# A nanobody against a type III secretion needle E component

The binder covers a helical surface on the E component of the Paraburkholderia type III secretion needle, where a phenylalanine and several leucines lie among glutamines and charged side chains.

Target sequence: MNLDDEMRDLRQADDAISAAQSRIGRQFELLQALDRDGHNTGQAEKLLAEMQKALQVMIQYRATIAAAIDSIKAKKL

Starting nanobody: QVQLVETGGGLVQAGGSLRLSCAASGSTSSINAMGWFRQAPGKEREFVATISWVFGFTYYADSVKGRFTISRDNGKNMVYLQMHSLKPEDTAIYYCAASDRYNVSRPSSADYWGQGTQVTVSS

Here is the predicted structure of the unmutated complex.
């Protein structure tokens, strides 16, 4: 077990999550703009749903890294 | 069925602040977006702000950007509208709205409505 490796992986996961949140935020804005203008929203809704599913997977992966870090720290006590 | 109840309206001086709350109850697991609309006397109901339910992405009408903040508390099934720098033209009945879809930026996109809460901004 290597705390430095897990901390690096956590930072990488956080960066990826932040980037995904930014992209989904822009997609949500596009969806609302289409909705306000009365345009078809079906494709934008489908893409938003898929992007949110991917984000949930990334968040779950981050949780496994955080648990590994907690386990390493608990053993040092 | 989903029931929406707004609270927090009232009288406030121009430049003041007010926080609206919307409680959702019933079959709320189907909701993907919630938002706020408003209707001034003699005008059409207009979009104010929307928030996606799970991840909290937001979208604002241009007239309220920088002054209003929409937020949610999924654990309590609550949506809030924090209003700052209020102007007399913000005077309206404010309606909470919800949608089973992600679109809730025009009245026809909303699936559920509250009964509204009055906000009056005086000079």

Numbering is sequential along each chain, not by antibody convention. All structures and binding outcomes here come from computed models of the complex, not from measurement. Each mutant is built on and compared with the reference, the best design so far. Substitutions are always in the binder.

## 1. p.Phe55Tyr/p.Phe57Leu

In CDR2, Phe55 rests on target Gln52, Leu55 and Gln56, and Phe57 on target Gln21, Ile24, Gly25 and Phe28. Introduce this pair and what you get is a large decline in predicted binding. No reliable pose emerges, so contacts cannot explain the loss.

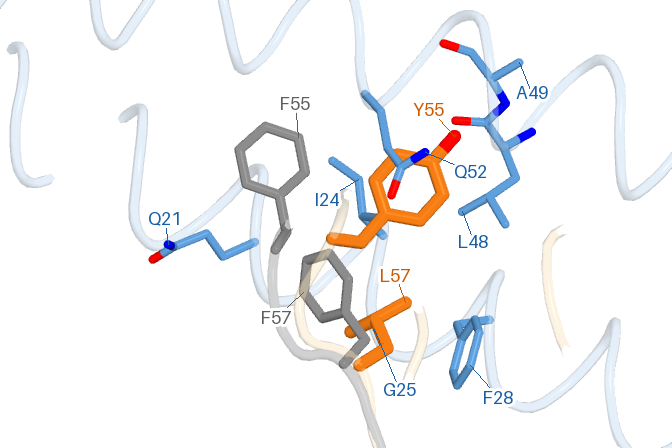
p.Phe55Tyr/p.Phe57Leu near target Ile24, Phe28 and Gln52, with old side chains gray, new ones orange and target residues blue. Only one of the repeated predictions is pictured each time, with dashes for its possible hydrogen bonds; a bond that most other predictions lack is treated as absent in the text.

## 2. p.Tyr102Lys/p.Ser109Asp

In CDR3, Tyr102 lies against target Leu31, Leu48 and Ala49 and hydrogen-bonds to Gln32 and Gln52; Ser109 bonds to target Asp35. The variant looks like a far worse predicted binder than the reference. Its placement is uncertain, but lysine among leucines or aspartate beside an acid could be costly.

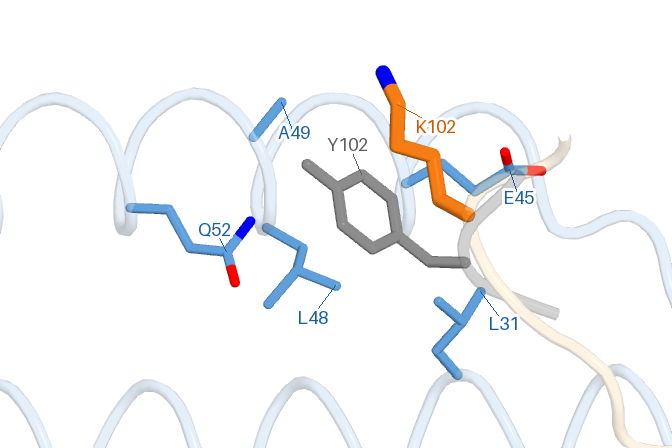
p.Tyr102Lys near target Leu31, Leu48 and Gln52.

## 3. p.Phe57Asn/p.Arg106His

Phe57 covers the patch around target Ile24 and Phe28, while CDR3 Arg106 forms a salt bridge with target Asp35. These substitutions yield a much looser binder in the model, with no dependable pose. Lost nonpolar cover or lost charge pairing may be responsible.

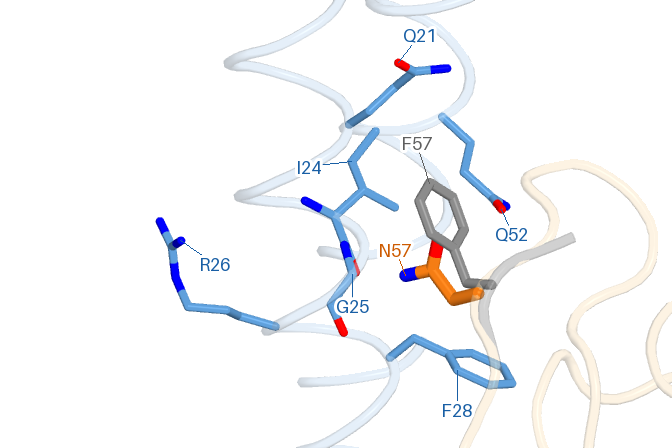
p.Phe57Asn near target Gln21, Ile24 and Phe28.

## 4. p.Tyr59Gln/p.Arg106Ser

CDR2 Tyr59 lies across target Phe28, Glu29, Gln32 and Arg36, and Arg106 pairs with target Asp35. The prediction is that this mutant binds far less strongly than the reference. Its contacts are unresolved; both replacements are smaller and may leave gaps.

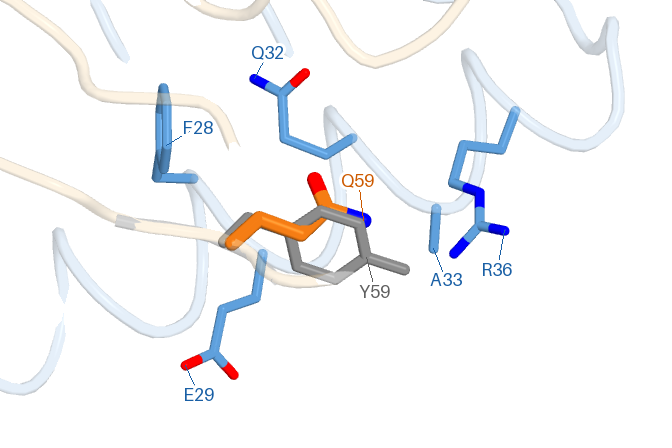
p.Tyr59Gln near target Phe28, Glu29 and Gln32.

## 5. p.Phe55Glu/p.Tyr59Phe

Phe55 meets target Leu55 and its neighbouring glutamines, while Tyr59 reaches from target Phe28 to Arg36. Make these substitutions and the result is a decline in predicted binding. Without a trustworthy pose, the new charge and the missing hydroxyl both remain possible causes.

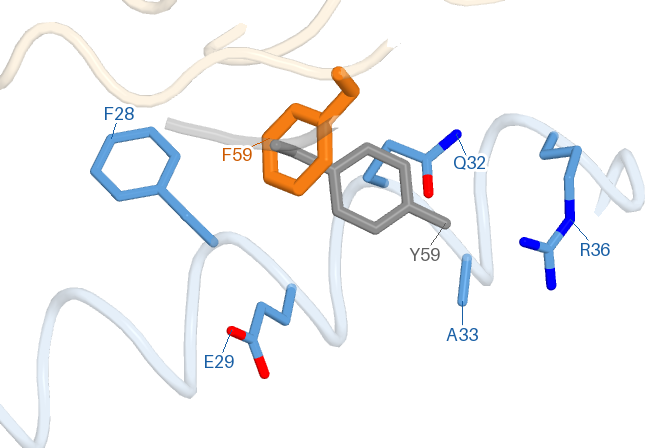
p.Tyr59Phe near target Phe28, Gln32 and Arg36.

## 6. p.Ser52Asp/p.Ser105Asn

CDR2 Ser52 touches target Phe28, and CDR3 Ser105 hydrogen-bonds to target Gln32 and, through its backbone, Asp35. In the model, this looks like a much worse binder than the reference. It cannot be placed reliably, perhaps because the serine sites have little room for bulk or charge.

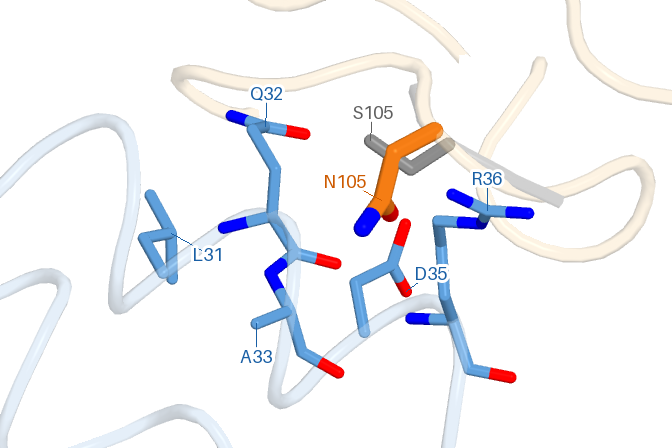
p.Ser105Asn near target Gln32, Asp35 and Arg36.

## 7. p.Phe55Gly/p.Arg101Tyr

Phe55 leans on target Gln52, Leu55 and Gln56; CDR3 Arg101 hydrogen-bonds to target Thr41 and pairs with Glu45. Applied to the reference, the substitutions yield a far looser predicted binder. No clear pose shows whether the deleted side chain or the exchange of charge for a ring matters more.

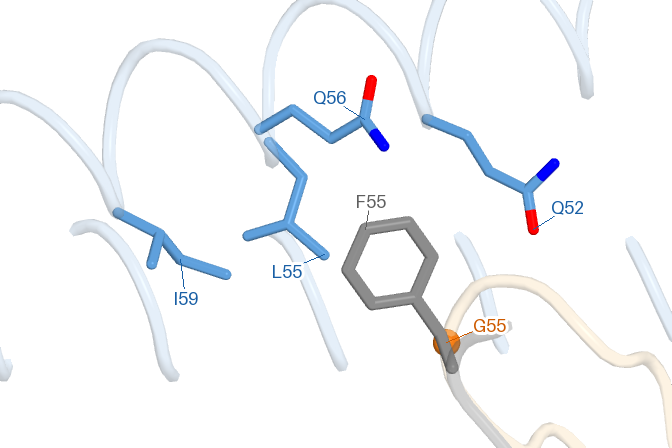
p.Phe55Gly near target Gln52, Leu55 and Gln56.

## 8. p.Tyr59Arg/p.Asn103Ile

Tyr59 contacts target Phe28, Glu29, Gln32 and Arg36, and CDR3 Asn103 touches target Leu31 and Asp35. It seems from the model that this mutant binds less strongly than the reference. The geometry is uncertain, though arginine may replace a flat ring poorly.

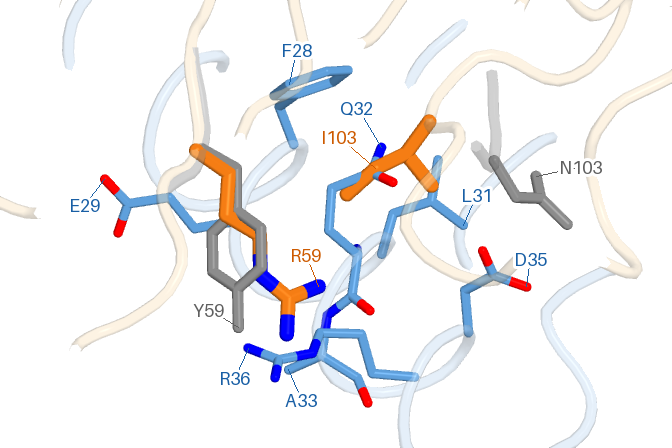
p.Tyr59Arg/p.Asn103Ile near target Phe28, Leu31 and Asp35.

## 9. p.Val54Tyr/p.Ser105Arg

CDR2 Val54 has no consistent partner, whereas Ser105 nestles against target Gln32, Asp35 and Arg36. Introduce both substitutions and predicted binding falls steeply. No credible pose results, and crowding at binder position 105 is one possible reason.

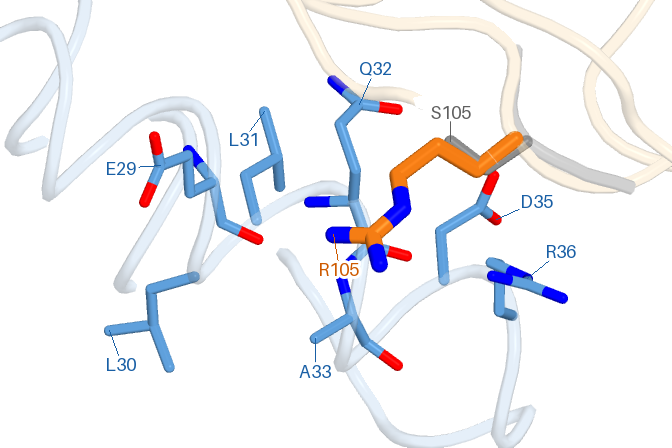
p.Ser105Arg near target Gln32, Asp35 and Arg36.

## 10. p.Ser52Thr/p.Phe55Asn

Ser52 sits against target Phe28, and Phe55 against target Gln52, Leu55 and Gln56. This variant looks like a better predicted binder than the reference, until now the starting design, and replaces it.

The pose shifts. Binder Thr52 and Asn55 both hydrogen-bond to target Gln52, and Asn55 also bonds to that residue's backbone while still touching target Leu55 and Gln56. Satisfying the glutamine's polar groups plausibly helps, though neither substitution is isolated. Elsewhere, binder Val54 reaches target Gln56, Phe57 trades target Gly25 for Leu55, Tyr59 trades target Glu29 for Gly25, and Thr50 leaves target Gln32.

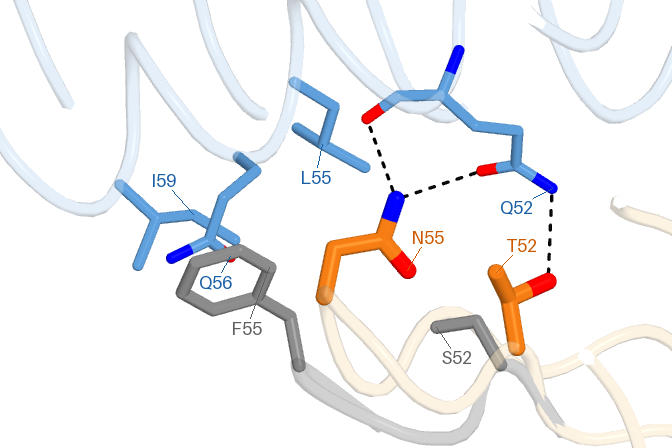
p.Ser52Thr/p.Phe55Asn near target Gln52, Leu55 and Gln56.

## 11. p.Phe57Tyr/p.Tyr102Arg

Phe57 now covers target Gln21, Ile24, Phe28 and Leu55, and Tyr102 lies along target Ala49, Gln52 and Lys53. The pair yields a much looser binder in the model, with no settled pose. A hydroxyl in a largely nonpolar patch, or arginine beside target Lys53, could be unfavourable.

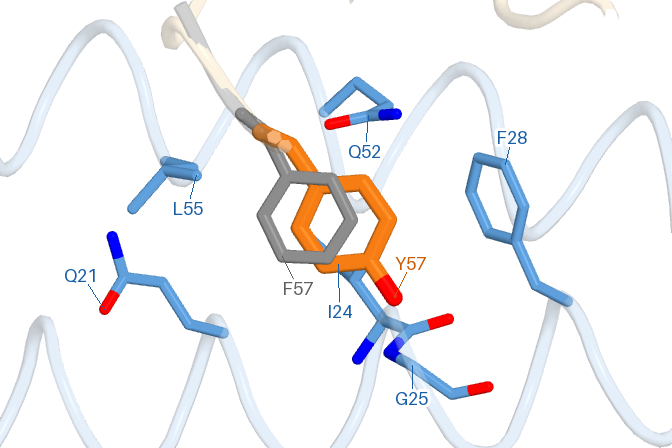
p.Phe57Tyr near target Ile24, Phe28 and Leu55.

## 12. p.Phe57Leu/p.Tyr102Met

Phe57 occupies the patch around target Phe28, and Tyr102 the stretch around target Gln52. This mutant is predicted to bind far less strongly than the reference. Its contacts cannot be assigned, but hydrophobicity alone may not replace ring shape at one or both sites.

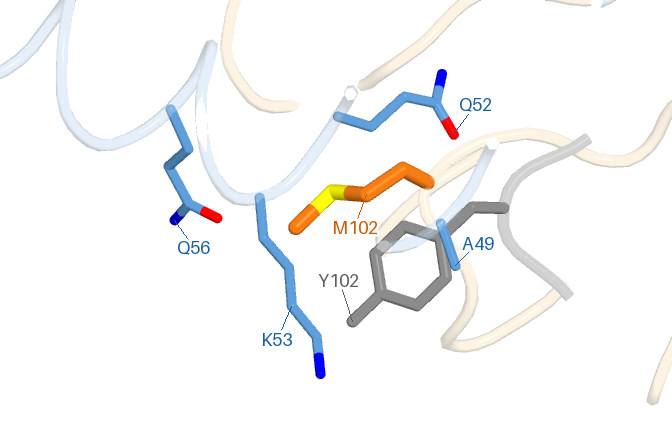
p.Tyr102Met near target Ala49, Gln52 and Lys53.

## 13. p.Thr52Glu/p.Tyr102Leu

Binder Thr52 and the Tyr102 backbone both hydrogen-bond to target Gln52. Introduce these substitutions and you get a sharp decline in predicted binding. The pose is undetermined; glutamate may be too long for threonine's site, or leucine may cover too little.

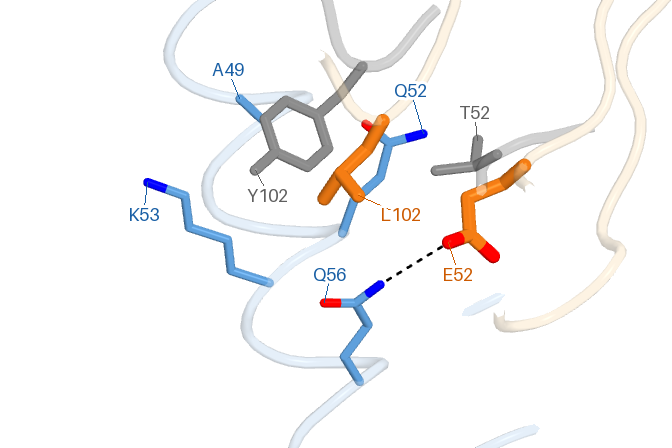
p.Thr52Glu/p.Tyr102Leu near target Ala49, Gln52 and Lys53.

## 14. p.Arg101Tyr/p.Ser105Arg

Arg101 forms a salt bridge with target Glu45, and Ser105 now touches target Phe28. The modelled variant looks like a far worse binder than the reference. It has no convincing placement, possibly because the ring or the long new arginine fits poorly in CDR3.

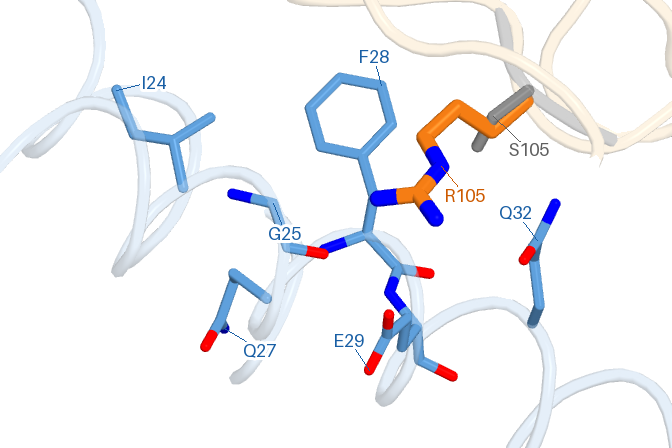
p.Ser105Arg near target Phe28 and Gln32.

## 15. p.Phe57Ser/p.Arg106Lys

Phe57 covers the patch around target Ile24, while Arg106 touches target Gln32 and Asp35 and now pairs with Glu45. Together the substitutions yield a far looser predicted binder of uncertain pose. Lysine keeps the charge, so losing the ring seems the likelier cause, although it is not tested alone.

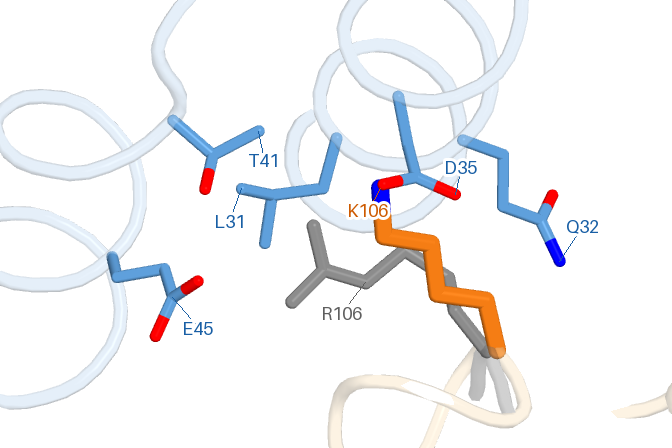
p.Arg106Lys near target Gln32, Asp35 and Glu45.

## 16. p.Arg101Gly/p.Ser108Asn

Arg101 pairs with target Glu45, and CDR3 Ser108 only grazes target Asp35. It seems from the model that this mutant binds about as strongly as the reference, which is kept. Neither new residue holds a lasting contact, suggesting that this salt bridge is dispensable.

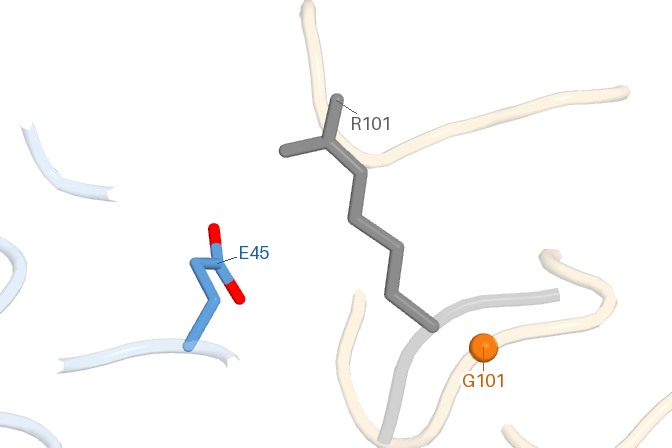
p.Arg101Gly near target Glu45.

## 17. p.Arg101Gly/p.Arg106Ile

Both arginines form salt bridges with target Glu45, and Arg106 also lies against target Gln32 and Asp35. Introduce this pair and what you get is a large improvement in predicted binding, making it the new reference.

Gly101 has no persistent contact, while Ile106 settles against target Leu31, Asp35 and Thr41. Binder Tyr59 moves from target Gly25 back to Glu29. Since p.Arg101Gly is also part of the neutral mutant 16, the gain probably comes from isoleucine's compact nonpolar fit, though it may depend on the glycine.

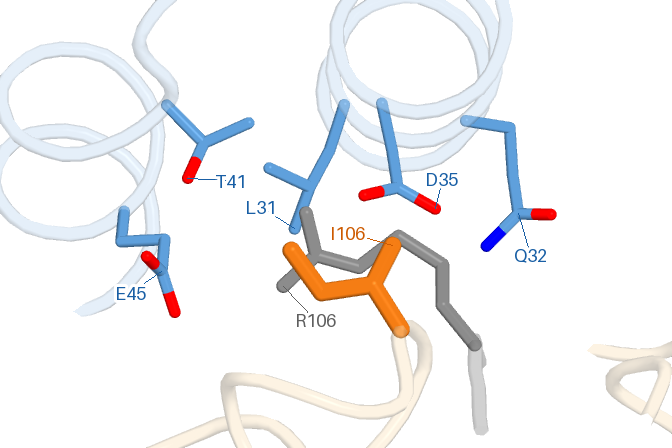
p.Arg106Ile near target Leu31, Asp35 and Thr41.

## 18. p.Tyr59Ile/p.Tyr102Trp

Tyr59 covers target Phe28, Glu29 and Gln32; Tyr102 lies along target Ala49, Gln52 and Lys53. This variant looks like a much worse predicted binder than the reference. Binder Ile59 reaches only target Phe28. Trp102 keeps the same neighbours, but its backbone and binder Asn55 lose their hydrogen bonds to target Gln52. Reduced coverage and a disturbed polar network may both contribute.

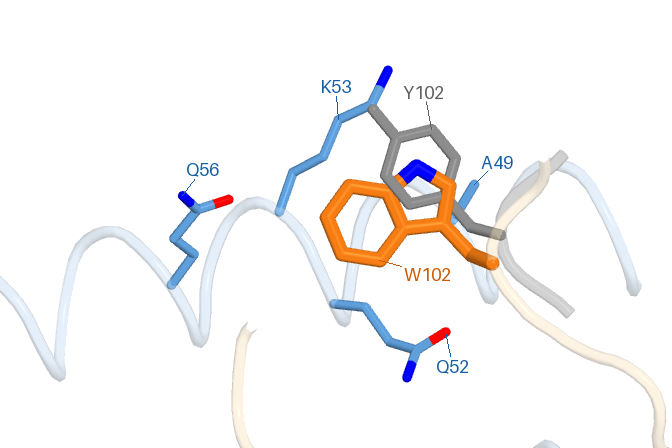
p.Tyr102Trp near target Ala49, Gln52 and Lys53.

## What this target asks of a binder

The best design is mutant 17, which carries p.Ser52Thr/p.Phe55Asn/p.Arg101Gly/p.Arg106Ile. Its interface is modelled with confidence, and it is predicted to bind far better than the start.

Final sequence: QVQLVETGGGLVQAGGSLRLSCAASGSTSSINAMGWFRQAPGKEREFVATITWVNGFTYYADSVKGRFTISRDNGKNMVYLQMHSLKPEDTAIYYCAASDGYNVSIPSSADYWGQGTQVTVSS

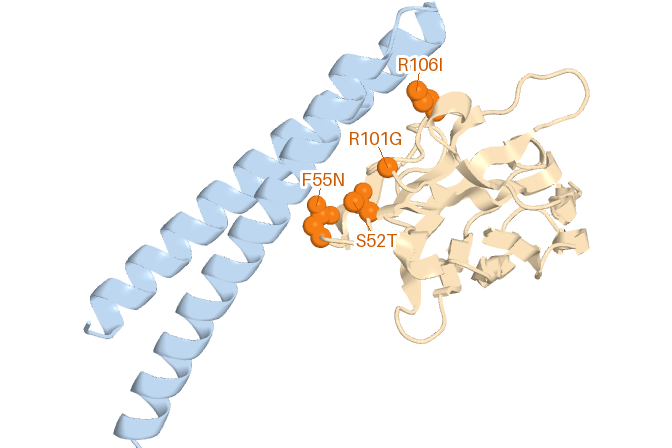
The final complex, with the target pale blue, the binder pale orange and side chains that differ from the start as orange spheres.

The predictions favor aromatic cover of the helices: binder Phe57 over target Ile24, Phe28 and Leu55, Tyr59 over target Phe28, Glu29 and Gln32, and Tyr102 along target Ala49, Gln52 and Lys53. Every mutant replacing one of these rings fares worse, although each also carries a second substitution.

Around target Gln52, they favor short hydrogen-bonding side chains, with binder Thr52 and Asn55 taken together. In CDR3, they favor nonpolar Ile106 against target Leu31 and Thr41, accompanied by Gly101, over the arginine salt bridges. Binder Asn103 supplies a neutral partner for target Glu45, and small Ser105 fits beside target Phe28 and Gln32.

With the same caution about paired substitutions, the predictions argue against acids at binder position 52, tyrosine at 101, larger residues at 105, and even conservative replacements for the rings at 57, 59 and 102.